# Reading a nanobody interface, one side chain at a time

Our starting design is a nanobody that sits with its CDR2 and CDR3 loops against a strand of its target and the loop and helix that follow. The target is a pyridoxamine 5'-phosphate oxidase N-terminal domain-containing protein.

Target sequence: MTKLDDDARKILEGKNFIFLATVNPDGSPQVTPTWVDTDGHYVLINTAVGRVKHRNVKKNPQVALAITEQGNPYKLVMIKGRVIEEVTGHVAEDHIDKMAKKYTGAEKYQNRRPGEKRVLLKIEPHHVSRMR

Starting nanobody: DVQLVESGGGLVQPGGSLRLSCAASGRIDSRYAMGWFRQAPGKEREFIGAIGGFSGKTYYALSEKGRFTISRDNSKNTLYLQMNSLRPEDTAVYYCAASFMKLSEEAEDWDYWGQGTLVTVSS

In silico complex, binder last:
């Protein structure tokens, strides 16, 4: 397991959007921007059950990530990794509320659709690189 | 081919402690998430907590008040539930469950189940 260094952790902890690349069933790439978190060891991404990125990582857990610091597009971290665990239930629902607070200031995530279940993806970094 | 076998249930006085074990065999190895549920008479199965296979991180139900501790011994492929300060309302059948890479509070999301072990807390 490749450790996240201090600079990578700070960028992941900031209010920066991460671009998550996943592999479609036909082998083509999908890239989406999303909110991001870390526990110091894993990259944490919260999405909804059944989204394309969620279905993709269930079939092929290999992912690539890129994130830049807001206001400094040349301060950037790139990560190759693997989804090693998904968590649903109150842990995932509380986590998206934490992310809403981080990114928007709201105490709760307000854009849930009826019947939507959140899923927390834990990504193990295998290779971490940066430009600056 | 896959088995989860709970043990350690029994009769205990209020305030007492029990440790439950769940031995896993077959496909269920240290990469699987494993968890504990319980079912009191007339109620649905209730999530207690779980441990992630790869992460090794423990997760507990919101209702859990810190009396129960989940641990795992990968060398014995065994999940444990340490229950302290037991109360009569803890009387239930306790179930072990396992799932590959997926951890959920919903019983329907777990792939494998044990047969359960009865815990009775006498008044």

Every structure and binding outcome here is computed, and none has been measured. Numbering runs sequentially along each chain, without an antibody scheme.

In CDR3, M101 and L103 pair backbone to backbone with target E86, and L103 also with target T88, while E105 reaches target H90. From CDR2, F54 rests on target I84, and S55 and Y59 hydrogen-bond to target E85. Framework residues Y60 and L62 also meet target H90. We compare each mutant with the current lead, which at first is this design.

## S55A

Let's begin in CDR2, where S55 lies against target Y42 and hydrogen-bonds to target E85. Substituting alanine is predicted to weaken binding. The mutant has no reliable pose, but alanine removes only the hydroxyl, so the lost hydrogen bond is the likely cost.

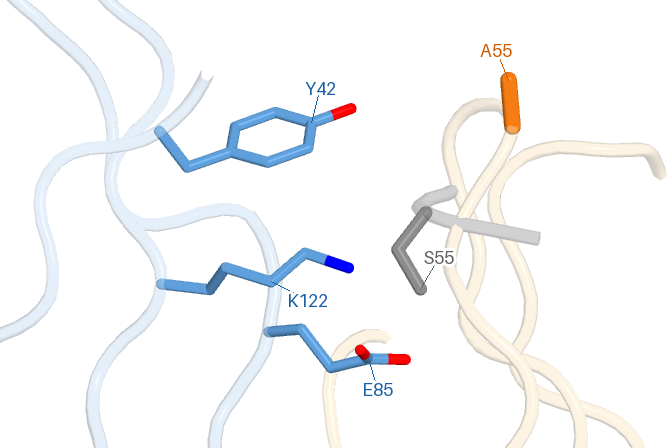
S55A with target Y42, E85 and K122; in the close-ups, the old side chain is gray, the new one orange and target residues blue. Throughout, dashed lines are the polar contacts of just the one model drawn; the text follows the consensus of the predictions, so the two can differ.

## Y59D

Binder Y59 hydrogen-bonds to target E85 and K122 and leans on target V87 and V91. With aspartate here, predicted affinity is far lower, and the binder's placement is uncertain. Aspartate probably gives up the ring's packing while bringing a negative charge toward target E85.

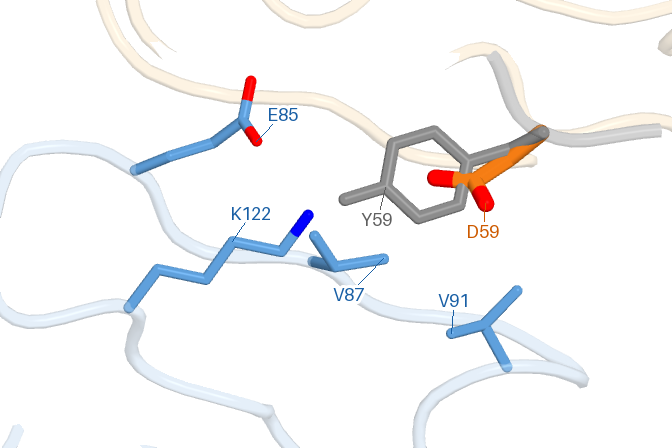
Y59D with target E85, V87, V91 and K122.

## E105L

Over in CDR3, E105 rests against target G89 and H90, hydrogen-bonding to that histidine's backbone and side chain. Leucine is predicted to impair binding severely. We get no dependable structure, though a hydrocarbon side chain cannot make those bonds, which may explain the loss.

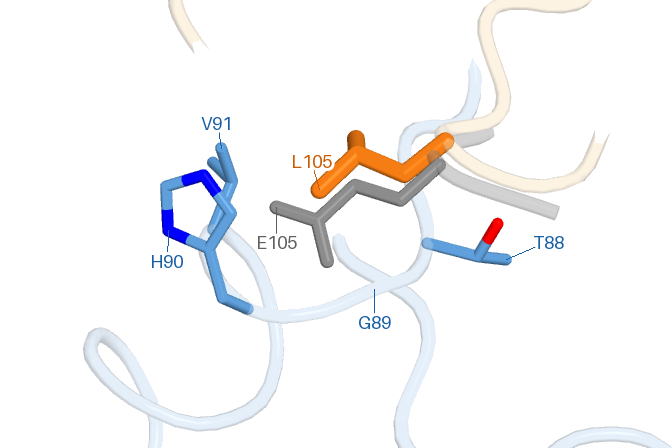
E105L beside target T88, G89, H90 and V91.

## M101F

Now we put phenylalanine in place of binder M101, which touches target I84 and pairs with the backbone of target E86. Predicted affinity is lower. Without a trustworthy pose, we can only suggest that a rigid ring fits less easily than flexible methionine.

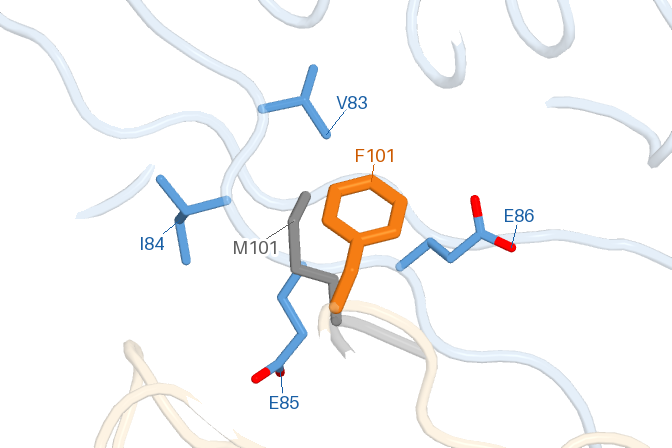
M101F along target V83, I84, E85 and E86.

## G52D

G52 in CDR2 only grazes target E85. Changing it to aspartate is predicted to weaken binding greatly, and no clear pose emerges. A likely reason is that we have added bulk and negative charge next to a target carboxylate.

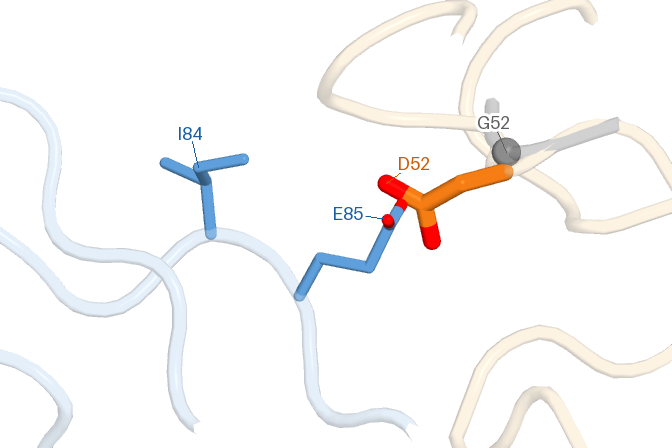
G52D laid onto the current lead's pose, with target I84 and E85.

## M101Y

We return to binder M101, beside target I84 and E86, this time with tyrosine. The substitution is predicted to impair binding, and its contacts remain uncertain. Both aromatic residues fall short of methionine, which points to the ring's shape more than to the hydroxyl.

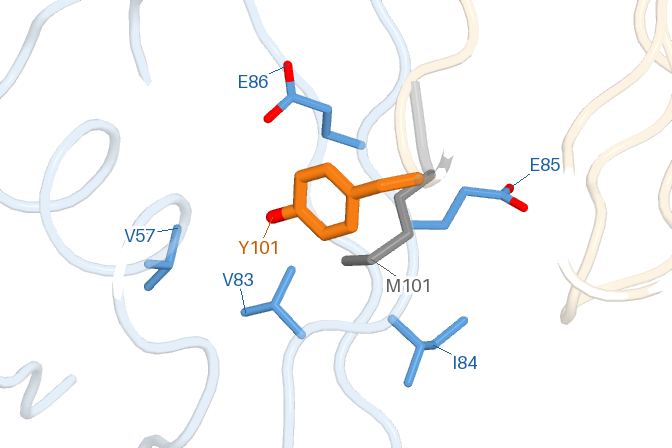
M101Y with target V57, V83, I84, E85 and E86.

## Y59K

What about lysine for binder Y59, which links target E85 and K122 and covers the neighbouring valines? Predicted affinity is much lower, with no settled pose. Lysine could in principle pair with target E85, but it lacks the ring and may repel target K122.

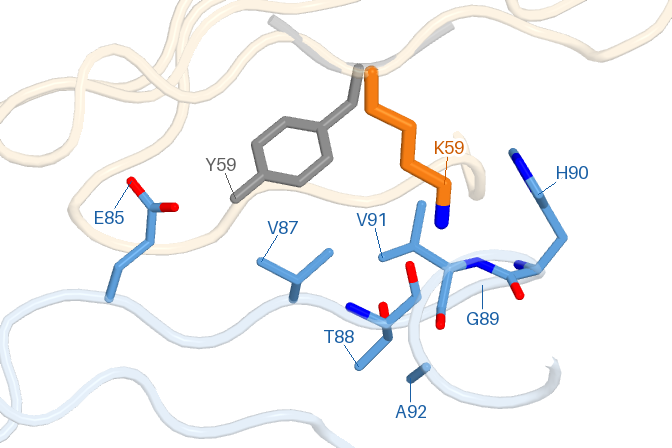
Y59K laid onto the current lead's pose, with target E85 and V87 through A92.

## E105Y

Next, tyrosine replaces binder E105, the partner of target G89 and H90. This is predicted to weaken binding, though less than leucine does. The new contacts cannot be read with confidence. Perhaps a hydroxyl retains some polar character while making a poor stand-in for a carboxylate.

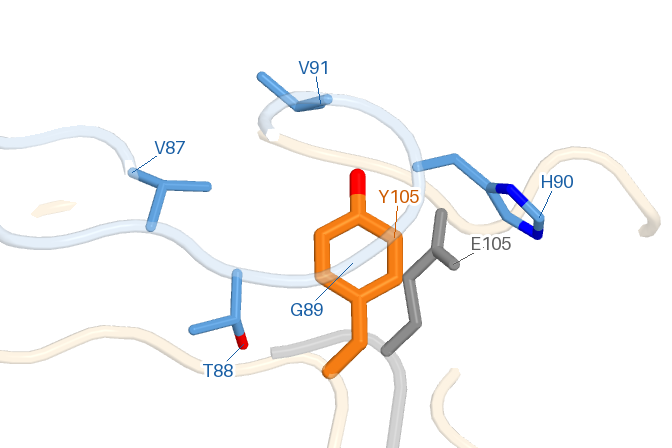
E105Y beside target V87, T88, G89, H90 and V91.

## L103I

Binder L103 holds target E86 and T88 through backbone hydrogen bonds. We exchange it for its isomer, isoleucine. Predicted affinity is far higher, and this mutant becomes the current lead.

The backbone bonds remain, and I103 now nestles against target E85 and V87. Binder Y59 also gains packing against target E85. Isoleucine branches closer to the backbone and favors extended conformations, so it plausibly supports the strand pairing while putting its bulk where the target can meet it.

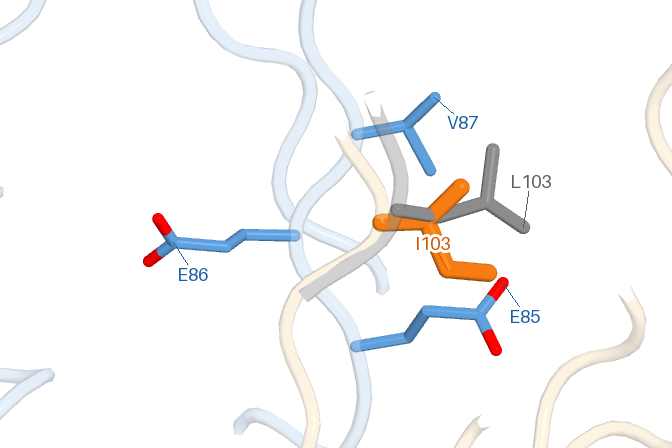
L103I against target E85, E86 and V87.

## Y59L

With I103 in place, binder Y59 lies against target E85, V87 and V91 and still hydrogen-bonds to target E85 and K122. Leucine here is predicted to impair binding sharply. No pose is convincing, but the result suggests that hydrophobic character alone cannot replace tyrosine.

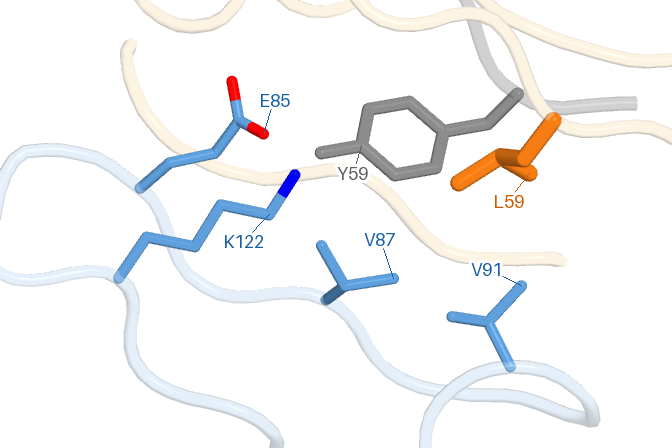
Y59L with target E85, V87, V91 and K122.

## Y59N

Suppose we hand those same polar and packing contacts of binder Y59 to asparagine. Predicted affinity is far lower. N59 merely brushes target V91, so although its amide can form hydrogen bonds, it appears too short to reach tyrosine's partners.

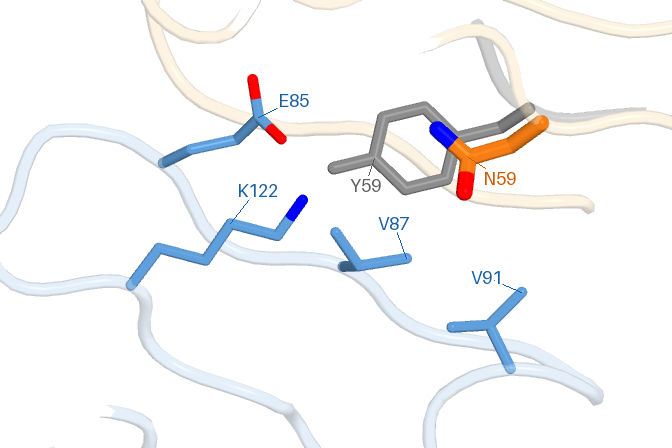
Y59N with target E85, V87, V91 and K122.

## Y59W

Tryptophan offers a larger ring where binder Y59 meets target E85, V87, V91 and K122. The substitution is predicted to weaken binding greatly and leaves the pose unresolved. Its different shape probably cannot reproduce the way tyrosine places both a ring and a hydroxyl.

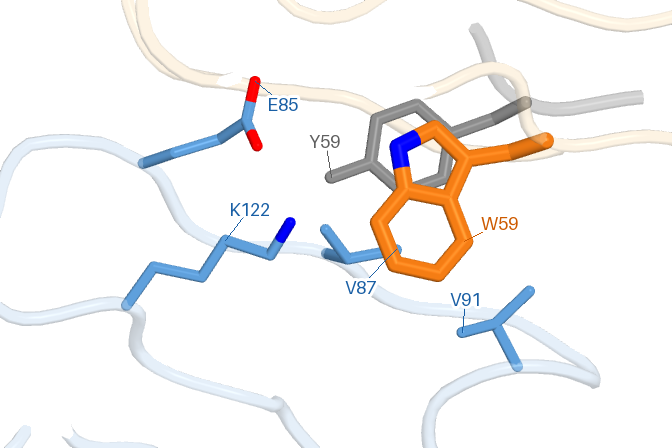
Y59W with target E85, V87, V91 and K122.

## G53V

Binder G53 makes only glancing contact with target E85. When it becomes valine, predicted affinity is lower.

V53 presses against target E85 and hydrogen-bonds to it through the binder backbone, and binder K57 no longer sits close to the like-charged target K122. But binder S55 loses its contact with target Y42 and its bond to target E85. Those losses seem to outweigh the gains, so always check a substitution's neighbours.

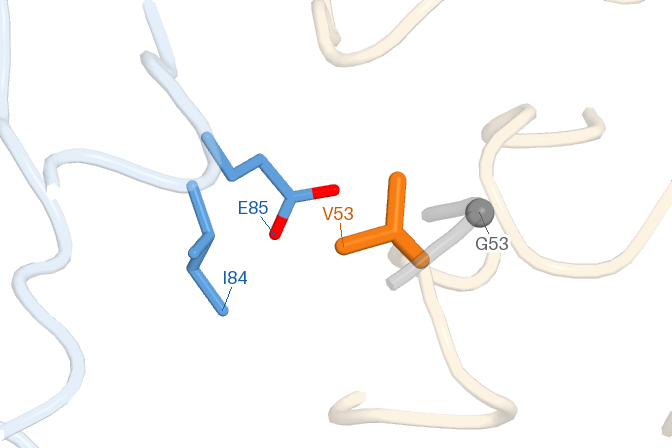
G53V beside target I84 and E85.

## K57S

In the current lead, binder K57 holds its positive charge near target K122. Serine in its place is predicted to improve binding. S57 hydrogen-bonds to that lysine, so a likely repulsion gives way to a favorable contact. We carry K57S/L103I forward.

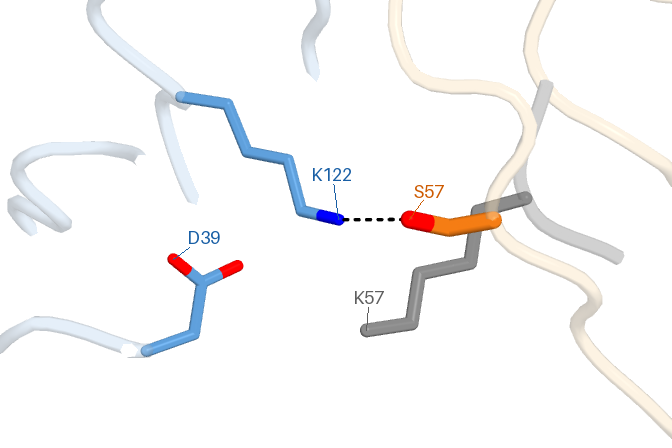
K57S with target D39 and K122.

## F54I

Binder F54 lays its ring on target I84, and we replace it with isoleucine. This is predicted to strengthen binding, making F54I/K57S/L103I the current lead. I54 touches the same target residue, so the contacts alone don't explain the gain. The smaller side chain may simply fit more comfortably.

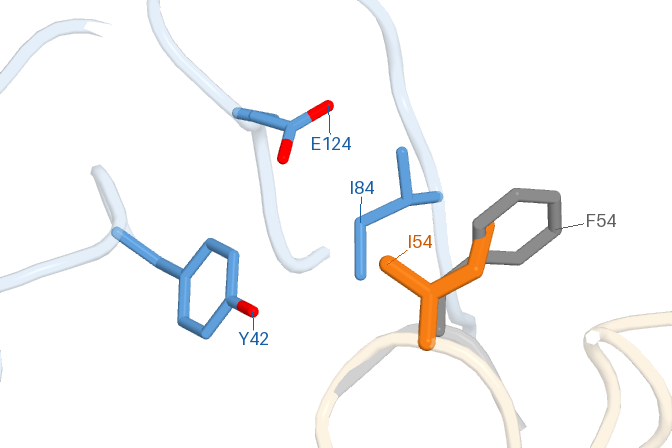
F54I with target Y42, I84 and E124.

## S55E

Back at binder S55, still touching target Y42 and bonded to target E85, we try glutamate. Predicted affinity is much lower.

E55 keeps the contact with target Y42 but loses the hydrogen bond. Binder G53 gains a backbone bond to target E85, while binder Y59 stops packing against that residue. A longer, acidic side chain probably disturbs the arrangement around the target's carboxylate.

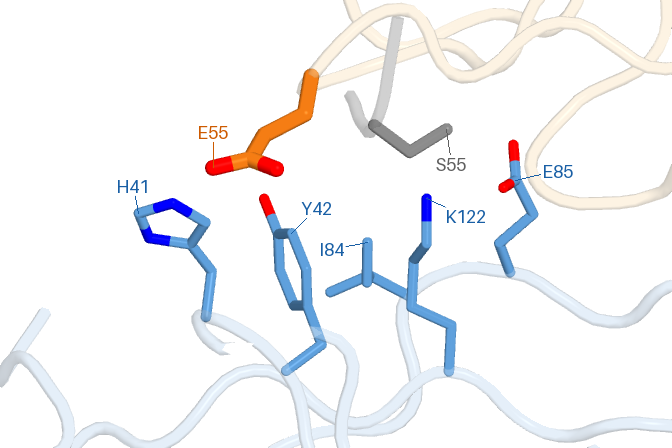
S55E with target H41, Y42, I84, E85 and K122.

## G52D on F54I/K57S/L103I

Binder G52 still just skims target E85, and we revisit aspartate in this new background. It is again predicted to impair binding severely, with no reliable placement. The repeat suggests a local problem of charge or space that the other substitutions do not relieve.

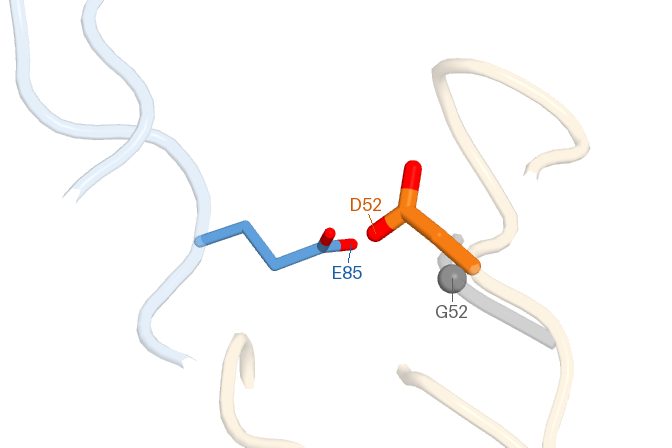
G52D laid onto the current lead's pose, with target E85.

## S55L

Now leucine replaces binder S55 at its contacts with target Y42 and E85. Predicted affinity is far lower, and the pose is uncertain. Alanine, glutamate and leucine all lack serine's hydroxyl, and the larger two may also crowd the site.

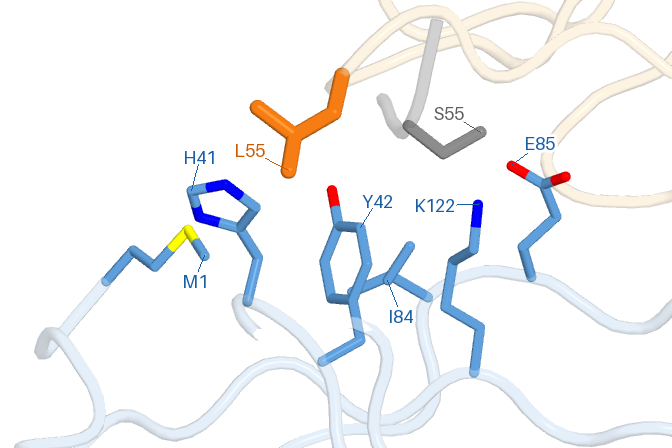
S55L with target M1, H41, Y42, I84, E85 and K122.

## F54I/K57S/L103I and what the target wants

The best design in this series carries F54I/K57S/L103I. Its predicted affinity is far higher than that of the start, and its interface is modelled with confidence.

Final nanobody: DVQLVESGGGLVQPGGSLRLSCAASGRIDSRYAMGWFRQAPGKEREFIGAIGGISGSTYYALSEKGRFTISRDNSKNTLYLQMNSLRPEDTAVYYCAASFMKISEEAEDWDYWGQGTLVTVSS

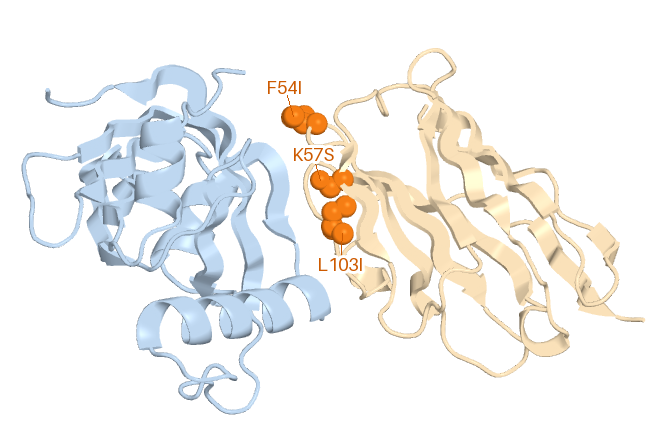
The whole final complex, with the target pale blue, the binder pale orange and side chains that differ from the start as orange spheres.

So what do the predictions favor? In CDR3, they favor backbone pairing with target E86 and T88, with isoleucine at binder position 103 to pack against target E85 and V87. They prefer flexible methionine to phenylalanine or tyrosine at binder position 101, and glutamate at 105 to hydrogen-bond with target H90.

In CDR2, they favor tyrosine at 59, whose ring and hydroxyl serve hydrophobic and charged partners at once; every replacement tried has much lower predicted affinity. They also favor isoleucine over phenylalanine at 54, against target I84, and small hydroxyl side chains at 55 and 57, for target E85 and K122 respectively.

On these predictions, keep the binder's glycines at 52 and 53, and avoid crowding target E85, bringing acidic side chains toward it, or facing target K122 with another positive charge.